The target is an AAA+ ATPase domain-containing protein from Vibrio.

Target sequence: MIILNAIAFDSSHIHWDRFSKPTETKQIEFEFKPGVNVVIGHNGAGKSTLLKSVREYLFGKSKPNGIRISSTKSDDKEMVYFFMSEDNIPSLNLNQITPFDQNFMHKTVYWMDRKEMSSGMNTNAMLKEAEKLSKEASLVFFDEPEQALDAKAMIQLQKMIKKIAKHSQVVLVTHHPALILMKGVNIIEINKEQPYLDDVKTLVSGLM

Starting nanobody, numbered sequentially along its chain: EVQLVESGGGLVQAGGSLRLSCVASGINIGKVIMAWYRQPPGNERDWVATIVGRRIKYADSVKGRFTVSRDNAKNTLYLQMNSLEPEDTATYYCWDGAFNIWGQGTLVTVSS

Computed backbone of the complex, before any changes:
Amino acid sequence: MIILNAIAFDSSHIHWDRFSKPTETKQIEFEFKPGVNVVIGHNGAGKSTLLKSVREYLFGKSKPNGIRISSTKSDDKEMVYFFMSEDNIPSLNLNQITPFDQNFMHKTVYWMDRKEMSSGMNTNAMLKEAEKLSKEASLVFFDEPEQALDAKAMIQLQKMIKKIAKHSQVVLVTHHPALILMKGVNIIEINKEQPYLDDVKTLVSGLM
Amino acid sequence: EVQLVESGGGLVQAGGSLRLSCVASGINIGKVIMAWYRQPPGNERDWVATIVGRRIKYADSVKGRFTVSRDNAKNTLYLQMNSLEPEDTATYYCWDGAFNIWGQGTLVTVSS
Repeated sequence: MIILNAIAFDSSHIHWDRFSKPTETKQIEFEFKPGVNVVIGHNGAGKSTLLKSVREYLFGKSKPNGIRISSTKSDDKEMVYFFMSEDNIPSLNLNQITPFDQNFMHKTVYWMDRKEMSSGMNTNAMLKEAEKLSKEASLVFFDEPEQALDAKAMIQLQKMIKKIAKHSQVVLVTHHPALILMKGVNIIEINKEQPYLDDVKTLVSGLM
Repeated sequence: EVQLVESGGGLVQAGGSLRLSCVASGINIGKVIMAWYRQPPGNERDWVATIVGRRIKYADSVKGRFTVSRDNAKNTLYLQMNSLEPEDTATYYCWDGAFNIWGQGTLVTVSS
């Protein structure tokens, strides 16, 4: 599969108007690095639209207009995972991890929230499974994985992202300061003229 | 825009065989992870089998009896079910891992 180098959009793209962008902009471009890339911006800036546009490009029936992806081919990995926010999940067996499990994030949130994992699933087993899944993937997307997590669960989420990043490029959409301010991440501002990172730093400095 | 439509379910006696089909639109099934799940009456959806690229994995309960195949030209996923047992009675769902879309399911009933 692929590792992302850059993604560019122009005004012919169907979702062009959903991106916050500098005044009089005719093209927007996002650059990615190995490891963890954290996409940030205010609400409605287009963070999830970026992830959804990549998914449509890679797996849709036809390639959309007005999007270009620069990428490097990964020789031995066949997967790209999308751990997207879901409004509704059918009655899945949440205690079962399946090969190439695309519902793993939902199961992880479920286990973290309940604090009483099944006898076959604990924090260490969860982290081991996340790393195992990442070995099959060149690229992993997270769309706001922090929803409804307490501080203890956030620490576990950070550990899981770091383990996945050992084997896969990670692209993470988030508002949460604990994910944005992780050491060693590449910050991607949706609109560089409306930087969200400064707001996050201001908020955190007021807490210290 | 992504849609999955299952067919081929029905009533069959134990020991019999059925072939399920899942016709996809809006995606290229040759490029995505696809899976079969089943939901026994009154229970959760259980994983049956997954296909990605040329790699296929099966749940232990169906291994050796069920076979997944794919026809990229018809954009169709198949589940061949042999040696059916009453415990195989369920609604069978096709699932796409790129867009997380489910079909509406097809009912398989295995009578003893």

All structures and binding effects described here are computed predictions, not measurements.

Q: What does K57I do to the starting design?

A: Predicted binding is about the same. The binder's K57, in CDR2, rests against the target's P99, and isoleucine keeps that contact. The carbon portion of either side chain seems sufficient here, so the starting design remains the current lead.

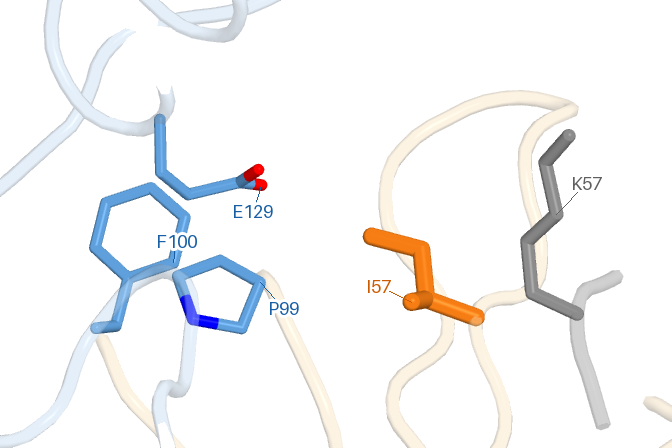
K57I near the target's P99, F100 and E129, with the old side chain in gray, the new one in orange and target residues in blue. Throughout, dashed lines are the polar contacts of just the one model drawn; only those that persist from model to model count as bonds in the text.

Q: How does N28F/G97D fare?

A: Predicted affinity is lower. In the current lead, N28 in CDR1 only grazes the target's F59, and G97 in CDR3 only grazes its Q102. The variant adds a ring at one site and a negative charge at the other, but it has no reliable modelled pose, and neither mutation can be singled out.

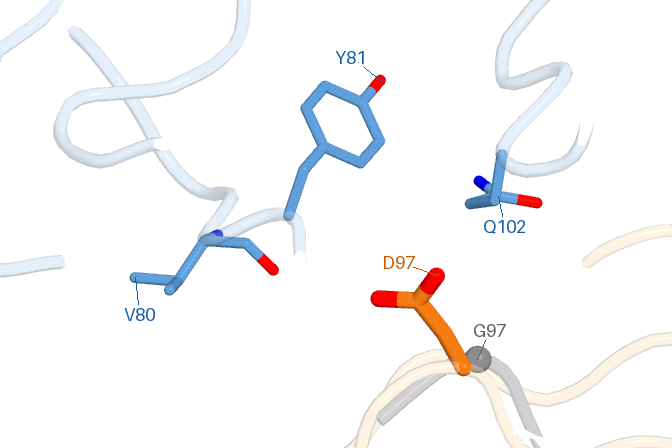
G97D with the target's V80, Y81 and Q102.

Q: What happens with K31R?

A: Predicted binding is essentially unchanged. Lysine and arginine at this CDR1 position both just brush the target's L58 and F59. Exchanging one long, positive side chain for another makes no new interaction, and the current lead stays.

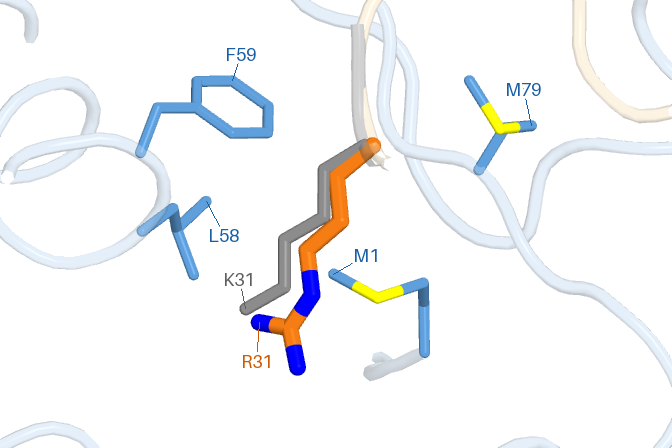
K31R near the target's M1, L58, F59 and M79, with the old binder laid onto the new pose.

Q: What is the effect of F99G?

A: It brings a large predicted loss. The binder's F99, in CDR3, lies against R55, E56 and F59 on a target helix. Glycine removes the ring and makes the loop more flexible, and the variant cannot be placed with confidence. Covering this helix with a sizeable side chain probably helps anchor CDR3.

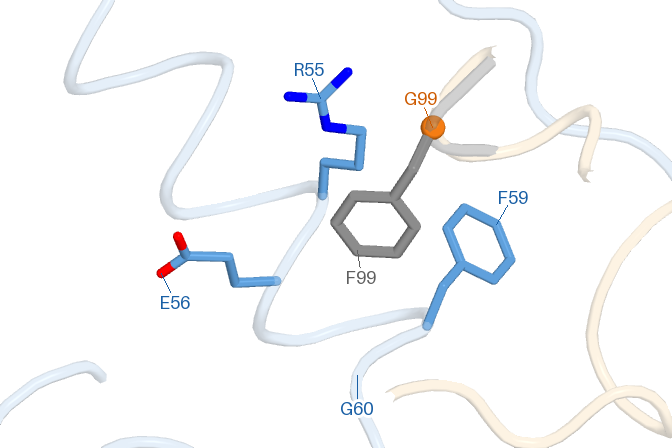
F99G by the target's R55, E56, F59 and G60, with the variant laid onto the earlier design's pose.

Q: And G97L/F99Y?

A: Predicted binding is much weaker. Leucine puts a branched, nonpolar group where glycine skimmed the target's Q102, while tyrosine adds a hydroxyl to the ring lying on the helix. With no trustworthy pose and both changes made together, this variant cannot show which is responsible.

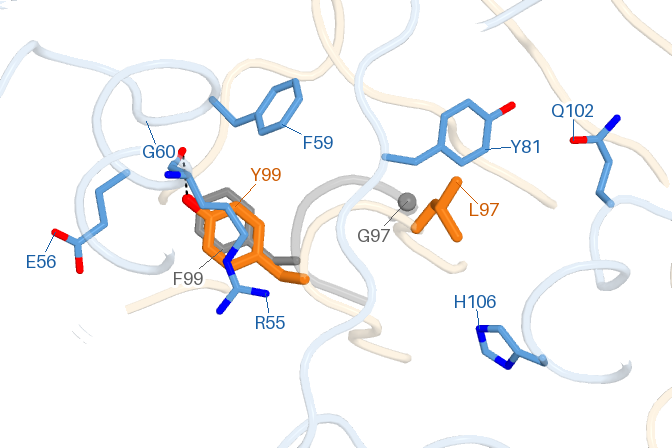
G97L/F99Y among the target's R55, E56, F59, Y81 and Q102.

Q: What comes of G97D/F99L?

A: Predicted affinity is far lower. Leucine keeps position 99 hydrophobic but gives up the flat face that met the target's R55, E56 and F59. Aspartate brings a charge to position 97 that could be costly to bury. Either might contribute, but the pose is too uncertain to tell.

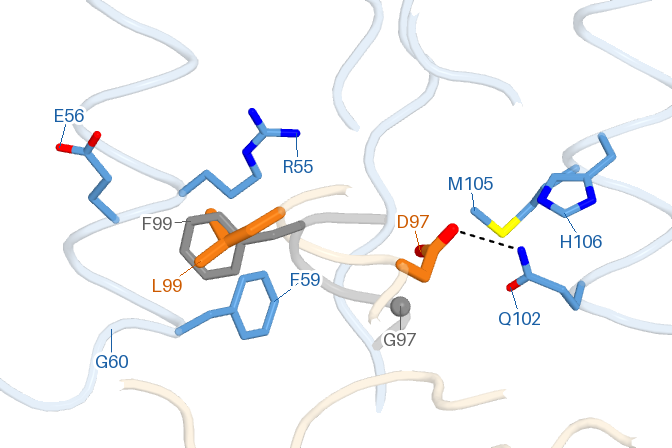
G97D/F99L among the target's R55, E56, F59, Q102 and H106.

Q: How does A98L turn out?

A: The result is a large predicted loss. The methyl group of A98, in CDR3, sits against the target's F59. Although leucine is also nonpolar, no convincing complex emerges, which suggests that the space fits alanine and little more.

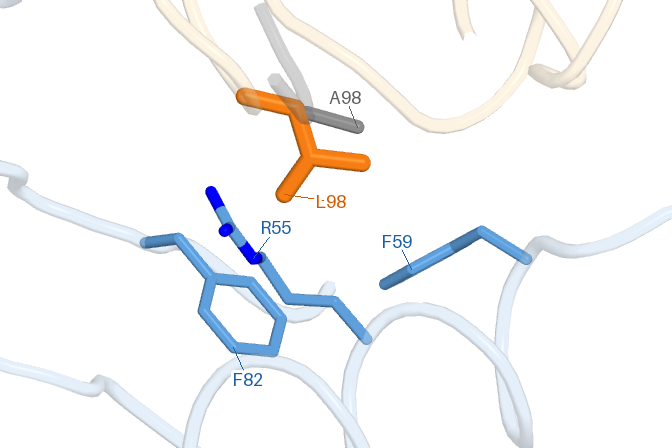
A98L beside the target's R55, F59 and F82.

Q: What does G97N do?

A: Predicted binding is stronger. Where glycine scarcely reached the target's Q102, asparagine nestles against Y81 and F82 on a target strand and hydrogen-bonds to the F82 backbone. A compact, neutral amide is well suited to pairing with exposed backbone, which plausibly explains the gain.

Nearby, the backbone of the binder's A98 gains a hydrogen bond to the target's R55, and the binder's N100 reaches the target's M84. The salt bridge to the target's E136 passes from the binder's R55 to its K57. This variant becomes the current lead.

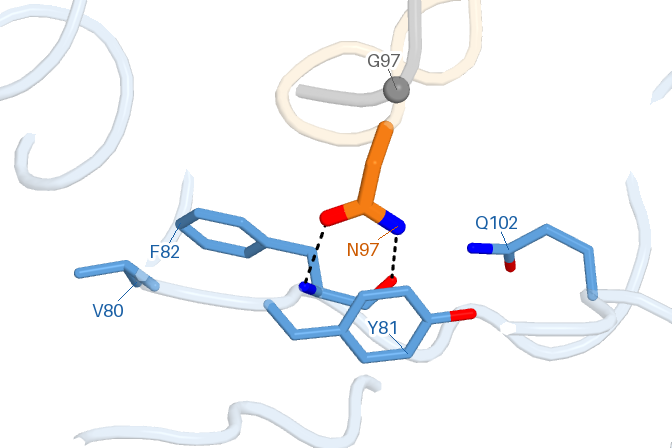
G97N with the target's V80, Y81, F82 and Q102.

Q: With G97N in place, what is the effect of A98K?

A: Predicted affinity is much lower. Alanine now both touches the target's F59 and bonds through its backbone to the target's R55. Lysine yields no dependable pose. Its length may crowd the site, and its charge would lie near that arginine.

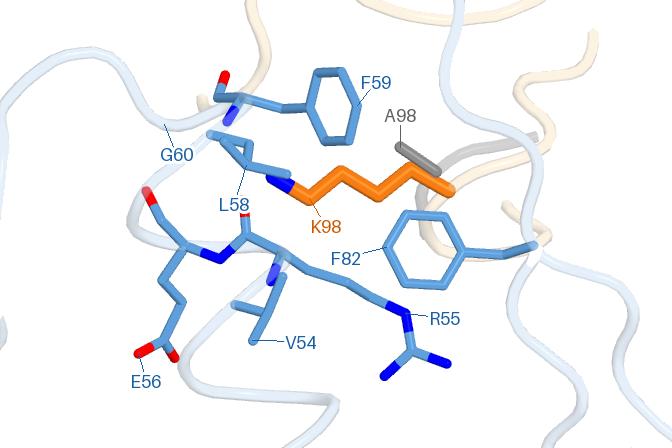
A98K near the target's R55, E56, F59 and F82, with the variant laid onto the earlier design's pose.

Q: What about A98R?

A: Here too the predicted loss is large, and the binder's placement is uncertain. Arginine is another long, positive replacement for the alanine beside the target's R55 and F59. Since uncharged leucine also fares badly, size is the simplest shared explanation.

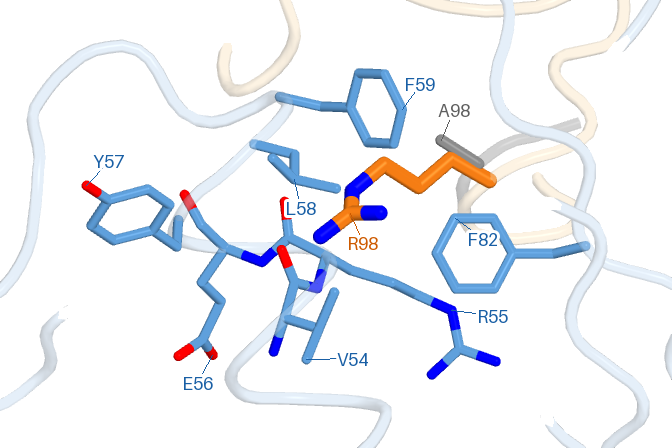
A98R near the target's R55, E56, F59 and F82, with the variant laid onto the earlier design's pose.

Q: How does R55D/N97R compare with the current lead?

A: Predicted binding is far weaker. The binder's R55, in CDR2, only skims the target's E136, and aspartate there makes no lasting contact. Arginine at 97 still touches the target's Y81 and reaches F83 and F100, but it trades the hydrogen bond to the F82 backbone for one to the F100 backbone.

The binder's N28 and K31 lose their hold on the target's F59, and its K57 loses the salt bridge to E136. New contacts from the binder's G26 to the target's K61, and from F99 to E56, evidently do not compensate. The loss cannot be divided between the mutations.

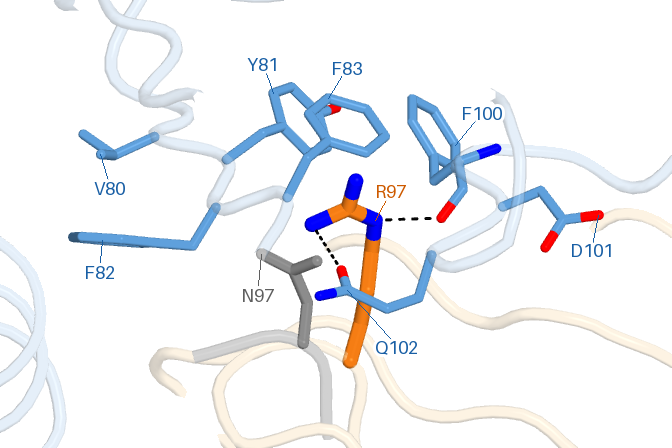
N97R with the target's Y81, F82, F83 and F100.

Q: What happens with K31L/A98Y?

A: Predicted affinity falls sharply. In the current lead, the binder's K31 and A98 both touch the target's F59, and the variant has no credible pose. A bulky tyrosine fits the pattern of crowding at 98, although K31L may contribute as well.

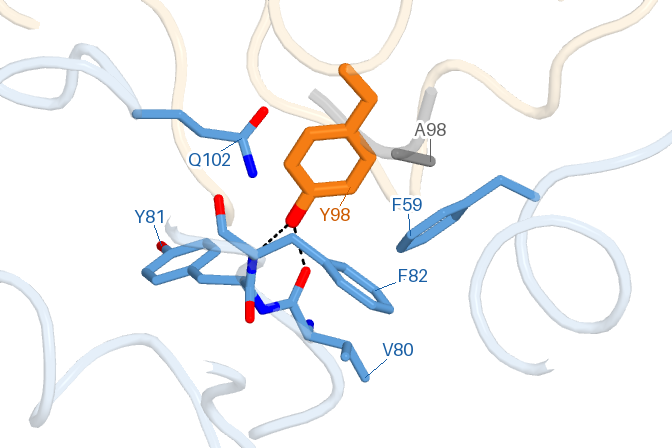
A98Y with the target's F59, V80, Y81, F82 and Q102.

Q: And N97F/F99D?

A: This pair gives a large predicted loss, with no well-defined pose. Phenylalanine at 97 lacks the amide that bonds to the target's F82 backbone, and aspartate at 99 lacks the ring that covers the target's R55 and F59. Any attraction between aspartate and that arginine appears insufficient to offset the combined changes.

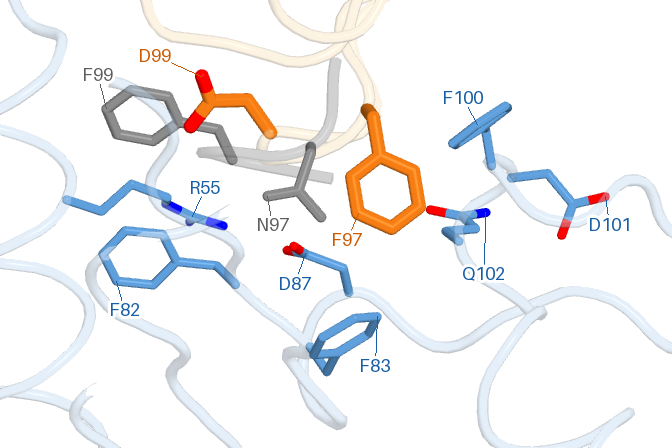
N97F/F99D near the target's R55, F82, F83, F100 and Q102.

Q: What does V52F do?

A: Predicted affinity is higher. Valine at this CDR2 position touches the target's M79 and F100. Phenylalanine keeps both and extends to E136, probably filling out a largely hydrophobic patch. The salt bridge to E136 returns from the binder's K57 to its R55, and the binder's N100 gains a hydrogen bond to the target's E86. The current lead now carries G97N and V52F.

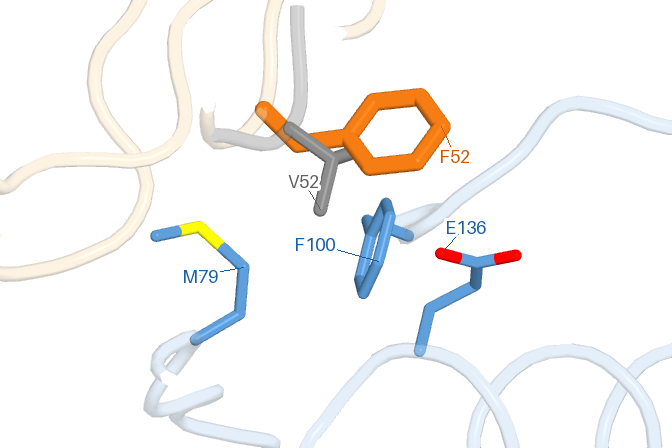
V52F with the target's M79, F100 and E136.

Q: How does K31Y/G53W fare?

A: Predicted binding is much weaker. Tyrosine at 31 retains contact with the target's F59 and removes a positive charge near its K63. In CDR2, tryptophan replaces a glycine that hardly reached the target's M79, and it both leans on and hydrogen-bonds to E78.

These local changes look favorable, and the only interaction lost elsewhere is the hydrogen bond from the binder's N100 to the target's E86. The contacts do not explain so large a drop.

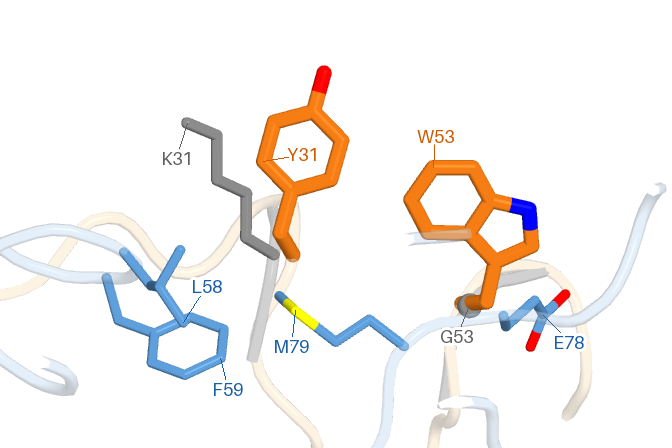
K31Y/G53W with the target's L58, F59, E78 and M79.

Q: What is the outcome of I33V/F99Y?

A: It produces a large predicted gain. The shorter valine in CDR1 keeps the target's M79 and Y81 but releases F100. Tyrosine at 99 stays on the target's R55 and lets go of F59. Meanwhile the binder's K31 meets the target's M1, its R54 forms a salt bridge with E78, and its K57 reaches F100.

Both mutated residues touch less than before, so the benefit may come from the binder settling into a better overall fit. Neither mutation can take the credit alone. Tyrosine at 99 is clearly acceptable in this setting, which casts suspicion on leucine in the earlier G97L/F99Y, though the backgrounds differ. Both mutations join the current lead.

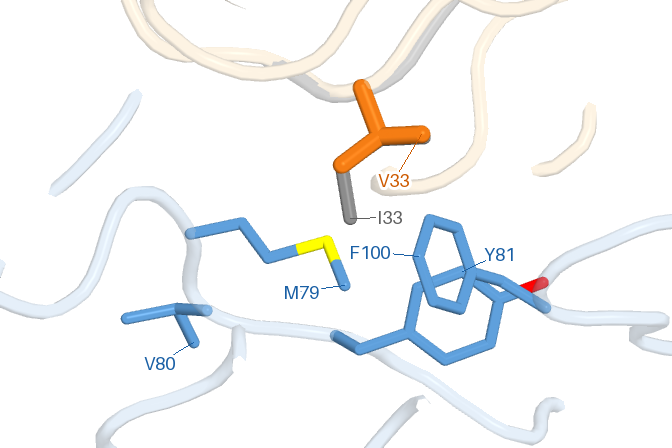
I33V with the target's M79, V80, Y81 and F100.

Q: What does K57R do?

A: Predicted binding is weaker. Lysine lies against the target's P99 and F100, whereas arginine keeps only P99 and brings its positive charge close to the target's K132. The hydrogen bond from the binder's N100 to the target's E86 also disappears. Poorer packing and charge repulsion may both matter, and K57 is retained.

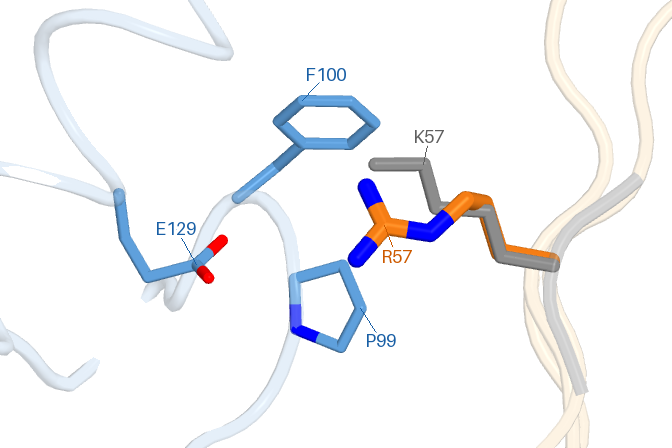
K57R with the target's P99, F100 and E129.

Q: Which design is best overall?

A: It is the nanobody carrying I33V/V52F/G97N/F99Y. Its predicted binding is far stronger than that of the starting design, and its interface is modelled with confidence.

Final sequence: EVQLVESGGGLVQAGGSLRLSCVASGINIGKVVMAWYRQPPGNERDWVATIFGRRIKYADSVKGRFTVSRDNAKNTLYLQMNSLEPEDTATYYCWDNAYNIWGQGTLVTVSS

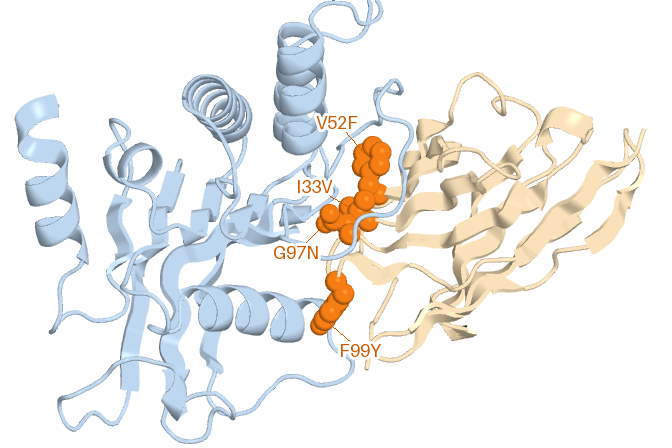
The final complex, with the target in pale blue, the binder in pale orange and side chains that differ from the start as orange spheres.

Q: What does this target want from a binder?

A: In CDR3, the predictions favor a compact, neutral amide at 97 to bond with the target's F82 backbone, a small alanine at 98 beside the target's F59, and an aromatic ring at 99 against the target's R55.

Around the target's M79, they favor phenylalanine at binder position 52, which also reaches F100 and E136, and valine at 33, tested only together with tyrosine at 99. The binder's R54 and R55 supply positive partners for the target's E78 and E136, while K57 covers P99 and F100.

The binder's I27, N28 and V32 gather around the target's F59. Its framework residues Y37, E44 through W47, and W102 hold the target loop from P90 to P99, though none of them was varied.

The predictions argue against larger residues at 98, glycine at 99 and arginine at 57. Variants with charged or bulky hydrophobic residues at 97, leucine or aspartate at 99, aspartate at 55 or tryptophan at 53 also have lower predicted affinity, but each carries another mutation, so those warnings are less certain.